Designing a nanobody against a Pam3 gp18 domain protein

The target is the cyanophage baseplate Pam3 plug gp18 domain-containing protein from Bacillota.

Target sequence: MFIIPLTTSPNQKFTSTIPVDGKKIKFNFFLRFNTEAKYWVLDIFDSKNDSLIVSVNLVCGSNLLEQYSYLNIGSAYILKVDATLAGDKPNEYNLGTDFLLLWGDTL

Starting nanobody, numbered sequentially along the chain: EVQLVESGGGLVQTGGSLRLSCTASGSLSNFIQMGWYRQVPGTQYELVAGILIDGRTKYEDSVKGRFTISRDNAKNTLYLQMNSLKPEDTGMYYCAGYYLRSGKYSWGQGTQVTVSS

Modelled complex:
């Protein structure tokens, strides 16, 4: 399980090389905050900058990549680091601190 | 399904120490986050100390420097070393962890800590 370091910058582009299924996969990420709906949205691109998944909402609970298992890019989760925190999604101030993005092997 | 069982609570004088233990029925590696929580009677739980699977820790401000969270994967046990105890540390202490397969927290039943003046 790999923790992806995130900040509260409302428009983030970054590259991450993640261990998945015994191999390292290089991703390009675009992360943005939707100020109207009050949630974070992640776009996932391969190393050639071709889109893999667009508009993933960052919410707690199930595997964020569940419906994309055919891509073999692993599994992803939002972890709430304190069980007493209210809500099931990060707001514009607590992504990367109270709520963490985790990436793991394909399920 | 995974059970967490706390032990090590009790009555101690101000300035004393206690070591809380939390034993899991399964492997601790199944928990990507574990922590110790305490309850103010009749109100909400608060996180006292937390530890992530990568070893990062977090402490409530009032316990920093006095409490230490640690994990022993070989013994399947989470610890809270509590030093320099104060009466305001009195409460019910719970072990809890985020179990990835269920996507939710599992809670123990709690152990009472009472600090006398």
């Amino acid at each position: 399980m790999f923790i992806i370091p995130l900040t509260t910058s409302p428009n983030q582009k970054f590259t991450s090389t993640i261990p998945v299924d015994g191999k390292k996969i290089k991703f390009n990420f675009f992360l943005r905050f939707n100020t109207e709906a009050k949630y974070w949205v992640l776009d996932i691109f391969d190393s050639k900058n071709d889109s893999l998944i667009v508009s993933v909402n960052l919410v707690c609970g199930s595997n964020l990549l569940e419906q994309y298992s055919y891509l073999n890019i692993g599994s992803a989760y939002i972890l709430k680091v304190d069980a007493t925190l209210a809500g099931d999604k990060p707001n514009e101030y607590n992504l990367g601190t109270d709520f963490l993005l985790l990436w793991g092997d394909t399920l | 399904e995974v059970q967490l069982v706390e032990s090590g609570g009790g009555l101690v004088q101000t300035g004393g120490s206690l070591r809380l233990s939390c034993t899991a029925s399964g492997s601790l590696s199944n928990f990507i986050q574990m922590g110790w929580y305490r309850q103010v009677p009749g109100t909400q739980y608060e996180l006292v100390a937390g530890i992530l699977i990568d070893g990062r820790t977090k402490y409530e401000d009032s316990v920093k420097g006095r409490f230490t969270i640690s994990r022993d994967n070989a013994k399947n046990t989470l610890y809270l070393q509590m030093n320099s105890l104060k009466p305001e540390d009195t409460g019910m202490y719970y072990c809890a962890g985020y179990y990835l397969r269920s996507g939710k927290y599992s809670w123990g039943q709690g152990t009472q800590v009472t600090v006398s003046s």

All structures and binding effects described here are computed predictions, and none has been measured.

The first candidate makes two replacements in the nanobody, I32L in CDR1 and Y98N in CDR3. I32 rests against target L79 and L102, and Y98 also touches L79. Predicted affinity is essentially unchanged, so the starting design remains the parent sequence. L32 adds target M1 to its contacts, and N98 still reaches L79. Binder I53 gains contact with M1 while binder L100 loses it. The replacements may both be neutral, or may cancel.

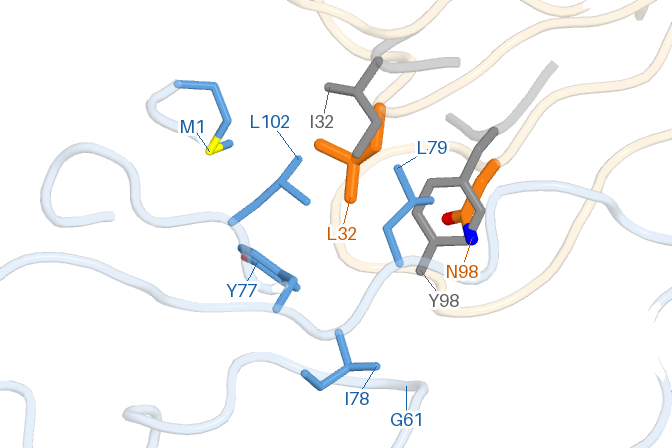
I32L and Y98N near target M1, L79 and L102, with old side chains gray, new ones orange and target residues blue. Throughout, dashed lines are the polar contacts of just the one model drawn; only those that persist from model to model count as bonds in the text.

The next candidate pairs D54K in CDR2 with Y105D in CDR3. D54 only grazes target I3, whereas Y105 lies against target A83 and hydrogen-bonds to the K80 backbone. The pair is expected to reduce affinity greatly. No reliable binding pose emerges, although a plausible cost is trading an aromatic ring for a negative charge near target D82.

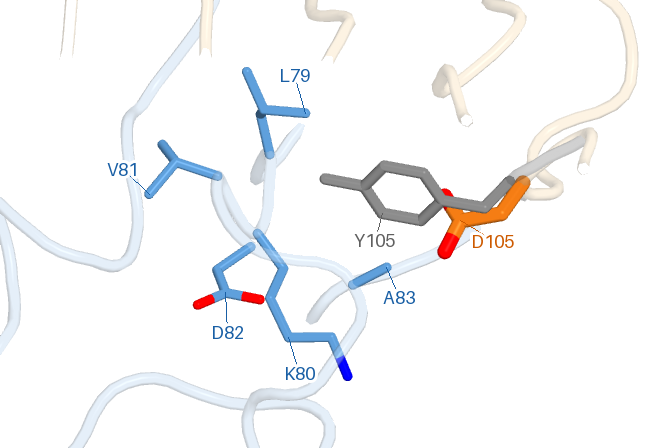
Y105D overlaid on the parent pose, beside target K80, D82 and A83.

Q33F and R56E are tried together. In CDR1, Q33 contacts target L79 and V81 and hydrogen-bonds to the V81 backbone; in CDR2, R56 leans on target I3. Predicted affinity is much lower. The model cannot place this nanobody with confidence, so the bulky ring and the charge reversal both remain possible causes.

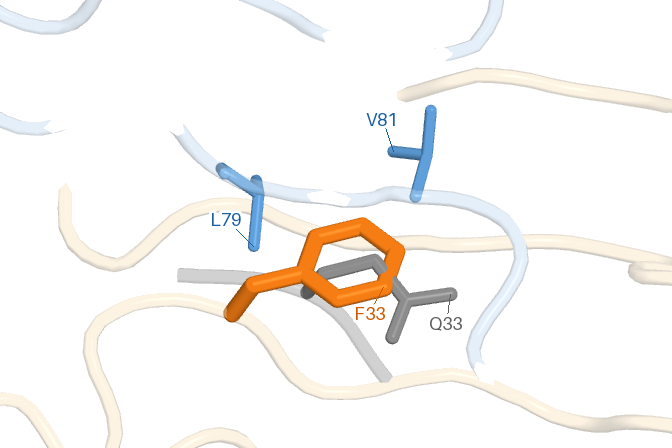
Q33F with target L79 and V81.

Another candidate combines D54E, at the fringe of target I3, with Y98K, which replaces a ring lying on target L79. A large reduction in affinity is expected. There is no dependable pose to inspect, but D54E is chemically mild, and a charged lysine against leucine seems the likelier problem.

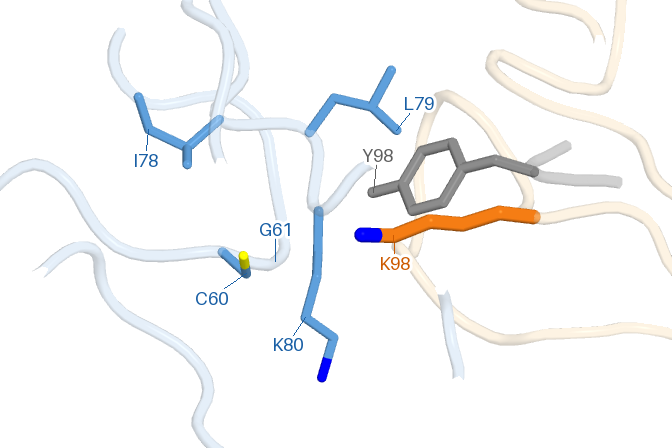
Y98K near target G61, L79 and K80.

Y98K is then paired with L100Q. These CDR3 positions cover neighboring strand residues of the target, Y98 touching L79 and binder L100 touching M1 and Y77. Predicted affinity is lower than for the parent sequence. The pose is again uncertain. Both replacements bring polar groups to a largely nonpolar surface, which may cost them water without offering new partners.

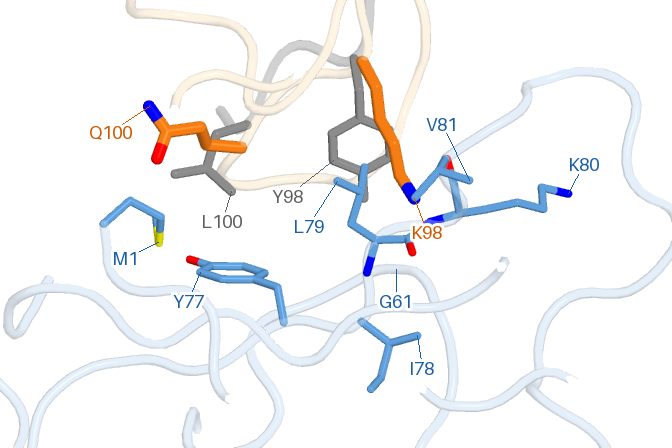
Y98K and L100Q overlaid on the parent pose, near target M1, Y77 and L79.

I32L returns, this time with K58R in CDR2. I32 sits on target L79 and L102, and K58 forms a salt bridge with target D98. Predicted affinity is much higher, and this candidate becomes the parent sequence. L32 now spans target M1, Y77, L79 and L102, and binder I53 picks up M1. R58 lies against target V81 instead of forming the salt bridge, while binder Q33 loses its packing there. Broader hydrophobic coverage may explain the gain. Since I32L made no net difference alongside Y98N, either K58R matters here or Y98N masked a benefit earlier.

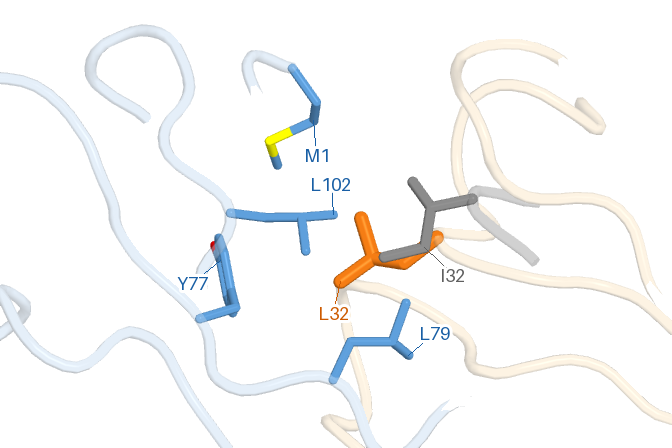
I32L among target M1, Y77, L79 and L102.

The next replacements are Q33V and, in CDR2, I53F. Q33 touches target L79 and bonds to the V81 backbone, while I53 contacts only target M1. Together they are expected to enhance affinity, and both enter the parent sequence. F53 reaches target M1, I3 and L102, and V33 keeps L79 without the hydrogen bond. Elsewhere, R58 forms a salt bridge with target D98 and Y105 bonds to the V81 backbone, while L32 leaves target Y77 and Y98 loses a bond to the target G61 backbone. A flat ring covering three nonpolar strand residues is a likely contributor, although it is not tested alone.

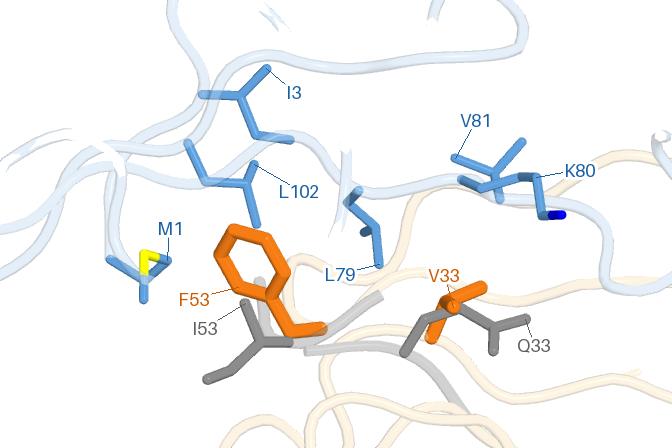
I53F and Q33V with target M1, I3, L79 and L102.

F53M and Y105L each exchange a ring for an aliphatic side chain. F53 covers target M1, I3 and L102; Y105 rests on target A83 and now bonds to the backbone of K80, V81 and D82. Predicted affinity is far lower. M53 retains only M1 and L105 only A83, and framework residue W107 also loses target A83. Neither new side chain appears broad enough to cover what the ring did.

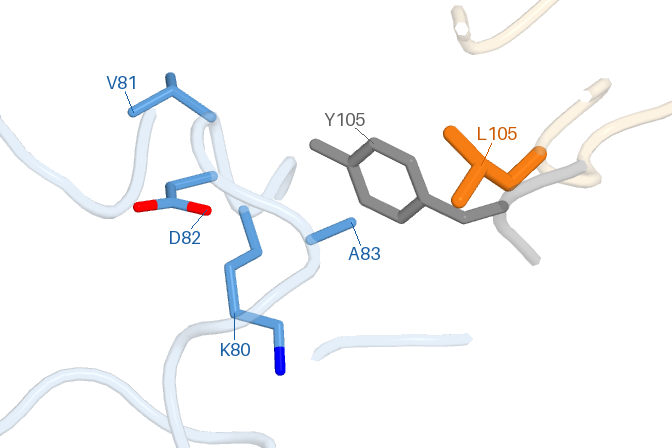
Y105L beside the target stretch from K80 to A83.

A fourfold replacement follows: L32W, F53Y, D54M and Y98W. L32 and F53 share target M1 and L102, with L32 also on L79 and F53 on I3. D54 skims I3, and Y98 touches L79. The combination is expected to reduce affinity sharply. M54 does settle on I3 and W98 adds target Y77, but W32 keeps only M1 and Y53 has no stable contact. R58 and Y105 lose hydrogen bonds to the backbone of target T97 and V81, respectively. Larger side chains probably crowd one another out of this patch.

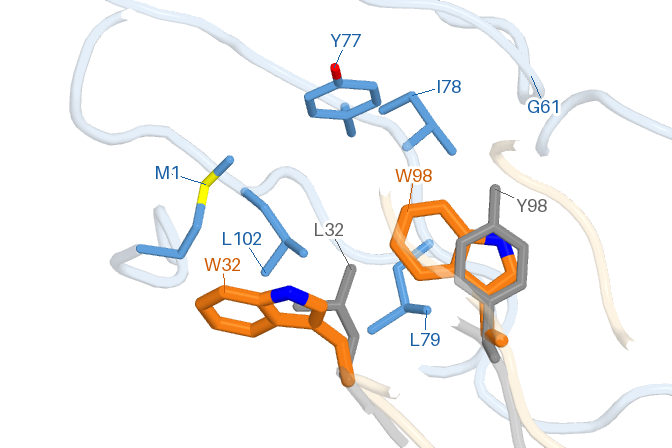
L32W and Y98W near target M1, Y77, L79 and L102.

The next candidate carries V33F, F53M, Y98D and L100A. V33 and Y98 both touch target L79, F53 spans target M1, I3 and L102, and binder L100 rests on target Y77. Here predicted affinity is much lower. F33 adds target V81 and binder R101 reaches Y77, but M53 holds only M1, A100 loses steady contact, and Y105 loses two backbone bonds. The aspartate at binder position 98 still lies on L79. Reduced hydrophobic coverage and a charge against leucine could both contribute.

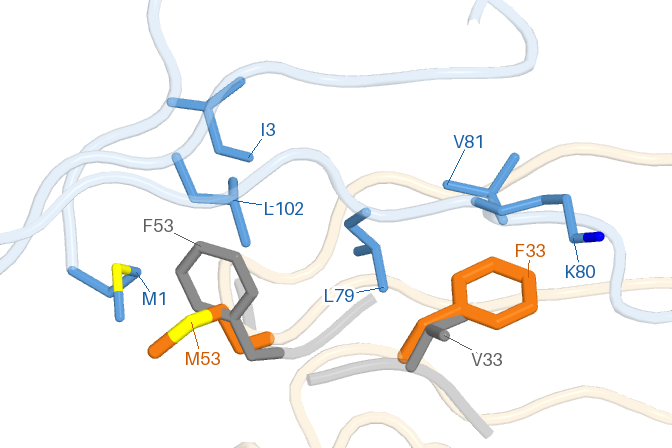
F53M and V33F with target M1, I3, L79, V81 and L102.

L52F, F53L and R56Y alter CDR2, accompanied by Y105D. Binder L52 contacts target L100, F53 covers target M1, I3 and L102, R56 brushes I3, and Y105 lies along the target's K80 to A83 stretch. A steep reduction in affinity is expected. No trustworthy pose results. Removing the rings at both 53 and 105 may be responsible, and the added rings cannot be judged separately.

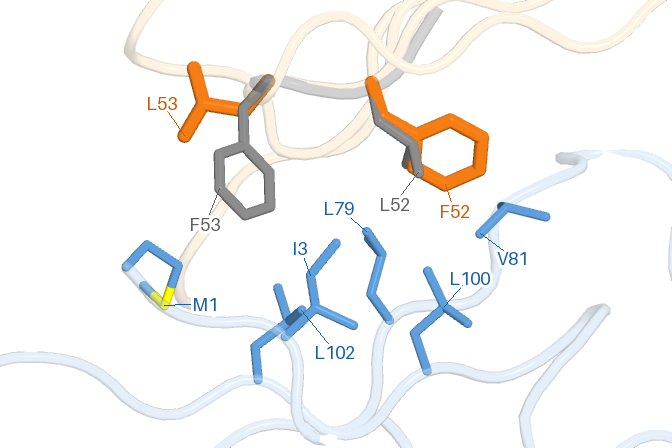
L52F and F53L overlaid on the parent pose, near target M1, I3, L100 and L102.

L32Q, F53G, R58P and Y105H come next. L32 and F53 cover the patch around target M1 and L102, R58 bonds to the target T97 backbone and pairs with D98, and Y105 sits on target A83. Predicted affinity is far lower than the parent's. The complex is too uncertain for contacts to be assigned. Glutamine adds polarity, glycine removes a side chain and proline cannot make a salt bridge, so several causes are plausible.

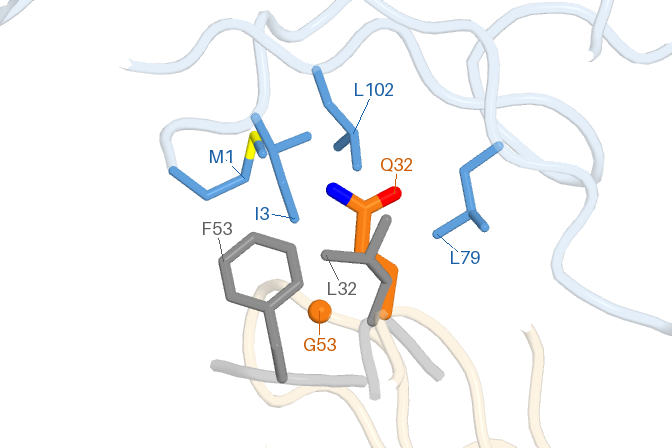
L32Q and F53G overlaid on the parent pose, near target M1, I3, L79 and L102.

Another candidate combines L32W, F53L, R56L and R58L. L32 and F53 meet on target M1 and L102, R56 is marginal at target I3, and R58 engages target T97 and D98. These replacements are expected to reduce affinity greatly. The model finds no convincing arrangement. Every new residue is hydrophobic, which suggests that nonpolar character cannot make up for poor shape or a lost charge pair.

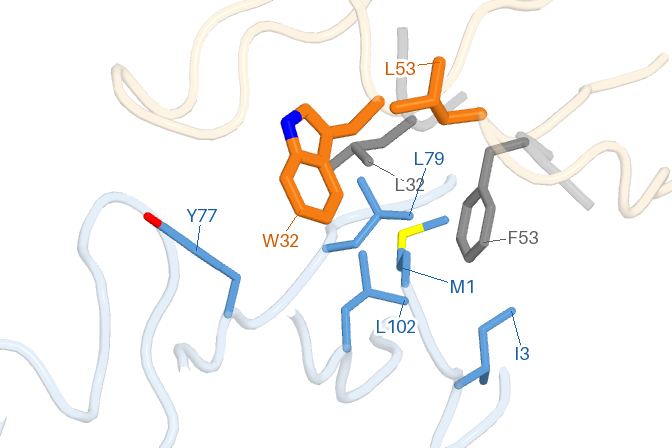
L32W and F53L with target M1, I3, L79 and L102.

F53I restores the starting residue and is paired with Y105L. F53 touches target M1, I3 and L102, and Y105 contacts target A83 and the adjoining backbone. Predicted affinity is much lower. I53 reaches only M1 and L105 only A83. This echoes the F53M and Y105L candidate and supports the value of rings here, without showing which matters more.

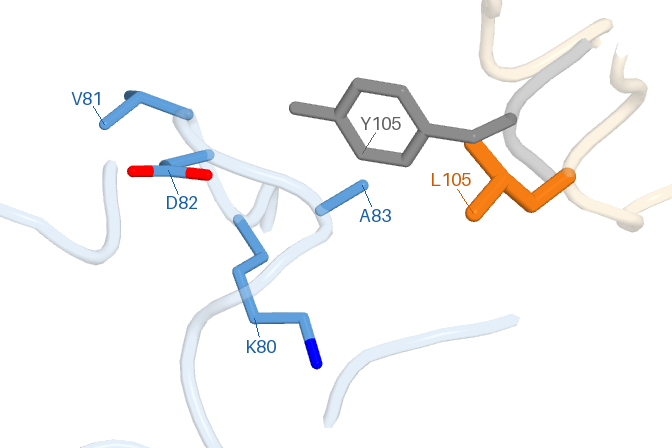
Y105L near target K80, V81, D82 and A83.

The next set is L32D, R58Q, Y98L and L100K. L32, Y98 and binder L100 together cover target M1, Y77, L79 and L102, while R58 binds target T97 and D98. The expected effect is a large reduction in affinity. No pose is well supported. Two charges now occupy hydrophobic contact positions and the charge facing target D98 is gone, probably a poor match on both counts.

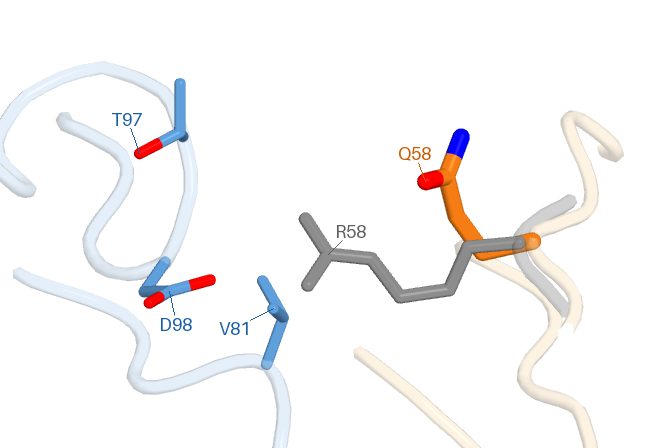
R58Q overlaid on the parent pose, beside target V81, T97 and D98.

L32F, V33I, D54Y and Y105I are tested together. L32 and V33 share target L79, with L32 also on M1 and L102; D54 hardly reaches target I3, and Y105 follows the K80 to A83 stretch. Once more, predicted affinity is much lower. Without a reliable pose, crowding in CDR1 and loss of the ring at 105 are only possible explanations.

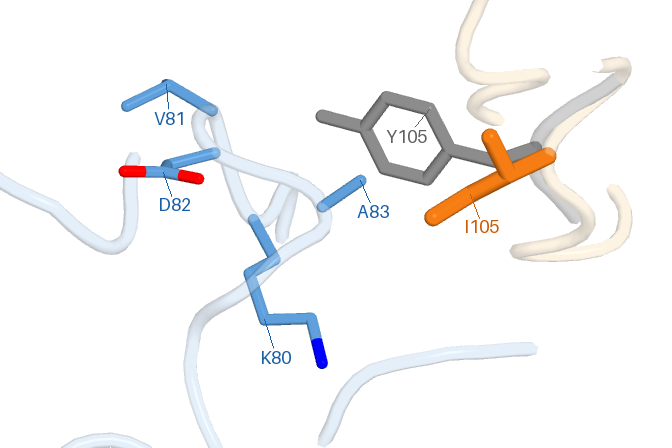
Y105I overlaid on the parent pose, beside target K80 to A83.

A further candidate carries L28I, R56V, G103L and Y105W. L28 in CDR1 and G103 in CDR3 have no lasting target contact, R56 grazes target I3, and Y105 touches target A83 and bonds to the K80 to D82 backbone. Predicted affinity is higher, and all four pass into the parent sequence. L103 makes new contacts with target G61, S62 and Y77. W105 lies across target V81, D82 and A83 without the tyrosine's hydrogen bonds, and binder L100 regains target M1. Because I28 and V56 make no steady contact, the enlarged CDR3 surface is the likeliest source of the gain. It also suggests that a broad ring at 105 can stand in for those bonds.

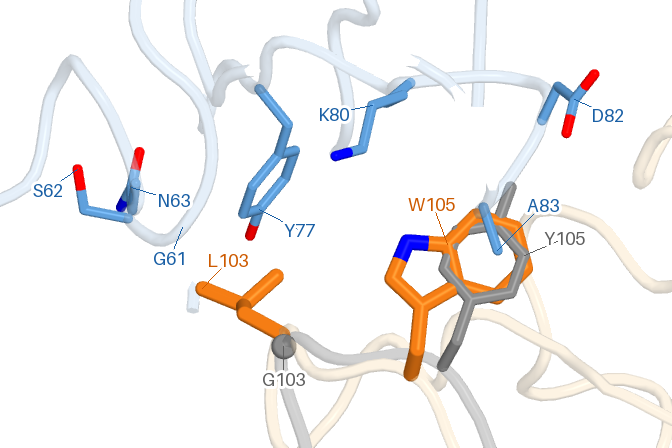
Y105W and G103L with target G61, S62, Y77, D82 and A83.

V33F is then combined with L100M. V33 touches target L79, and binder L100 contacts target M1 and Y77. The pair is expected to reduce affinity greatly. F33 adds target V81, but M100 loses Y77 and only brushes M1. The lost leucine packing may outweigh the new contact, though phenylalanine at 33 is also suspect, since every candidate carrying it fares much worse in the predictions.

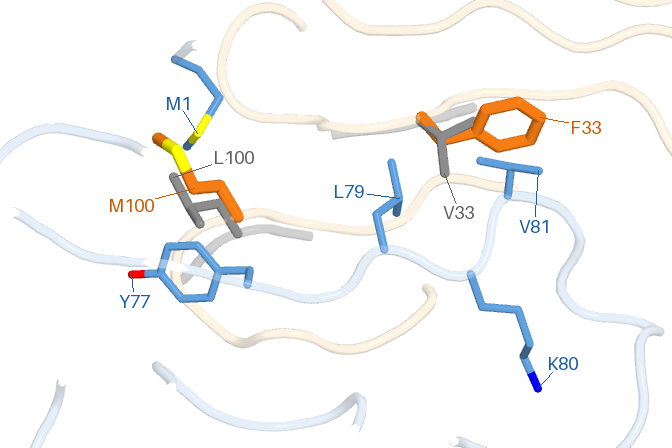
V33F and L100M near target M1, Y77, L79 and V81.

The best design overall is the parent sequence carrying L28I, I32L, Q33V, I53F, R56V, K58R, G103L and Y105W. Its predicted affinity is much higher than that of the starting nanobody, and its interface is modelled with confidence.

Final sequence: EVQLVESGGGLVQTGGSLRLSCTASGSISNFLVMGWYRQVPGTQYELVAGILFDGVTRYEDSVKGRFTISRDNAKNTLYLQMNSLKPEDTGMYYCAGYYLRSLKWSWGQGTQVTVSS

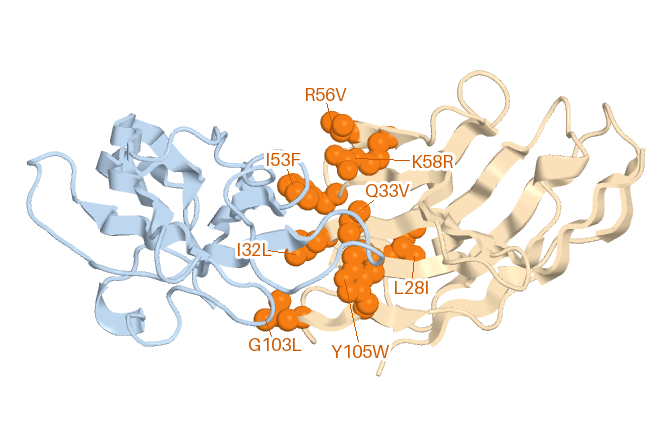
The final complex, with the target pale blue, the nanobody pale orange and side chains that differ from the start as orange spheres.

The predictions favor closely fitted hydrophobic side chains over the target's strand residues M1, I3, Y77, L79, L100 and L102. On the binder, that means leucine at 32, 52 and 100, a compact valine at 33, phenylalanine at 53 and tyrosine at 98. Against the target's loops, they favor arginine at binder position 58 to pair with target D98, leucine at 103 to reach target G61 and S62, and a large aromatic at 105 along target V81 to A83. Binder framework residues Y37, L47 and W107 also contact target D82 to T84, but were never varied.

The predictions argue against charges on the nonpolar patch, bulky rings at binder positions 32 and 33, shrinking or making polar the leucine at 100, and giving up the rings at 53 and 105. Because every candidate changes several residues, these preferences are inferences from combinations.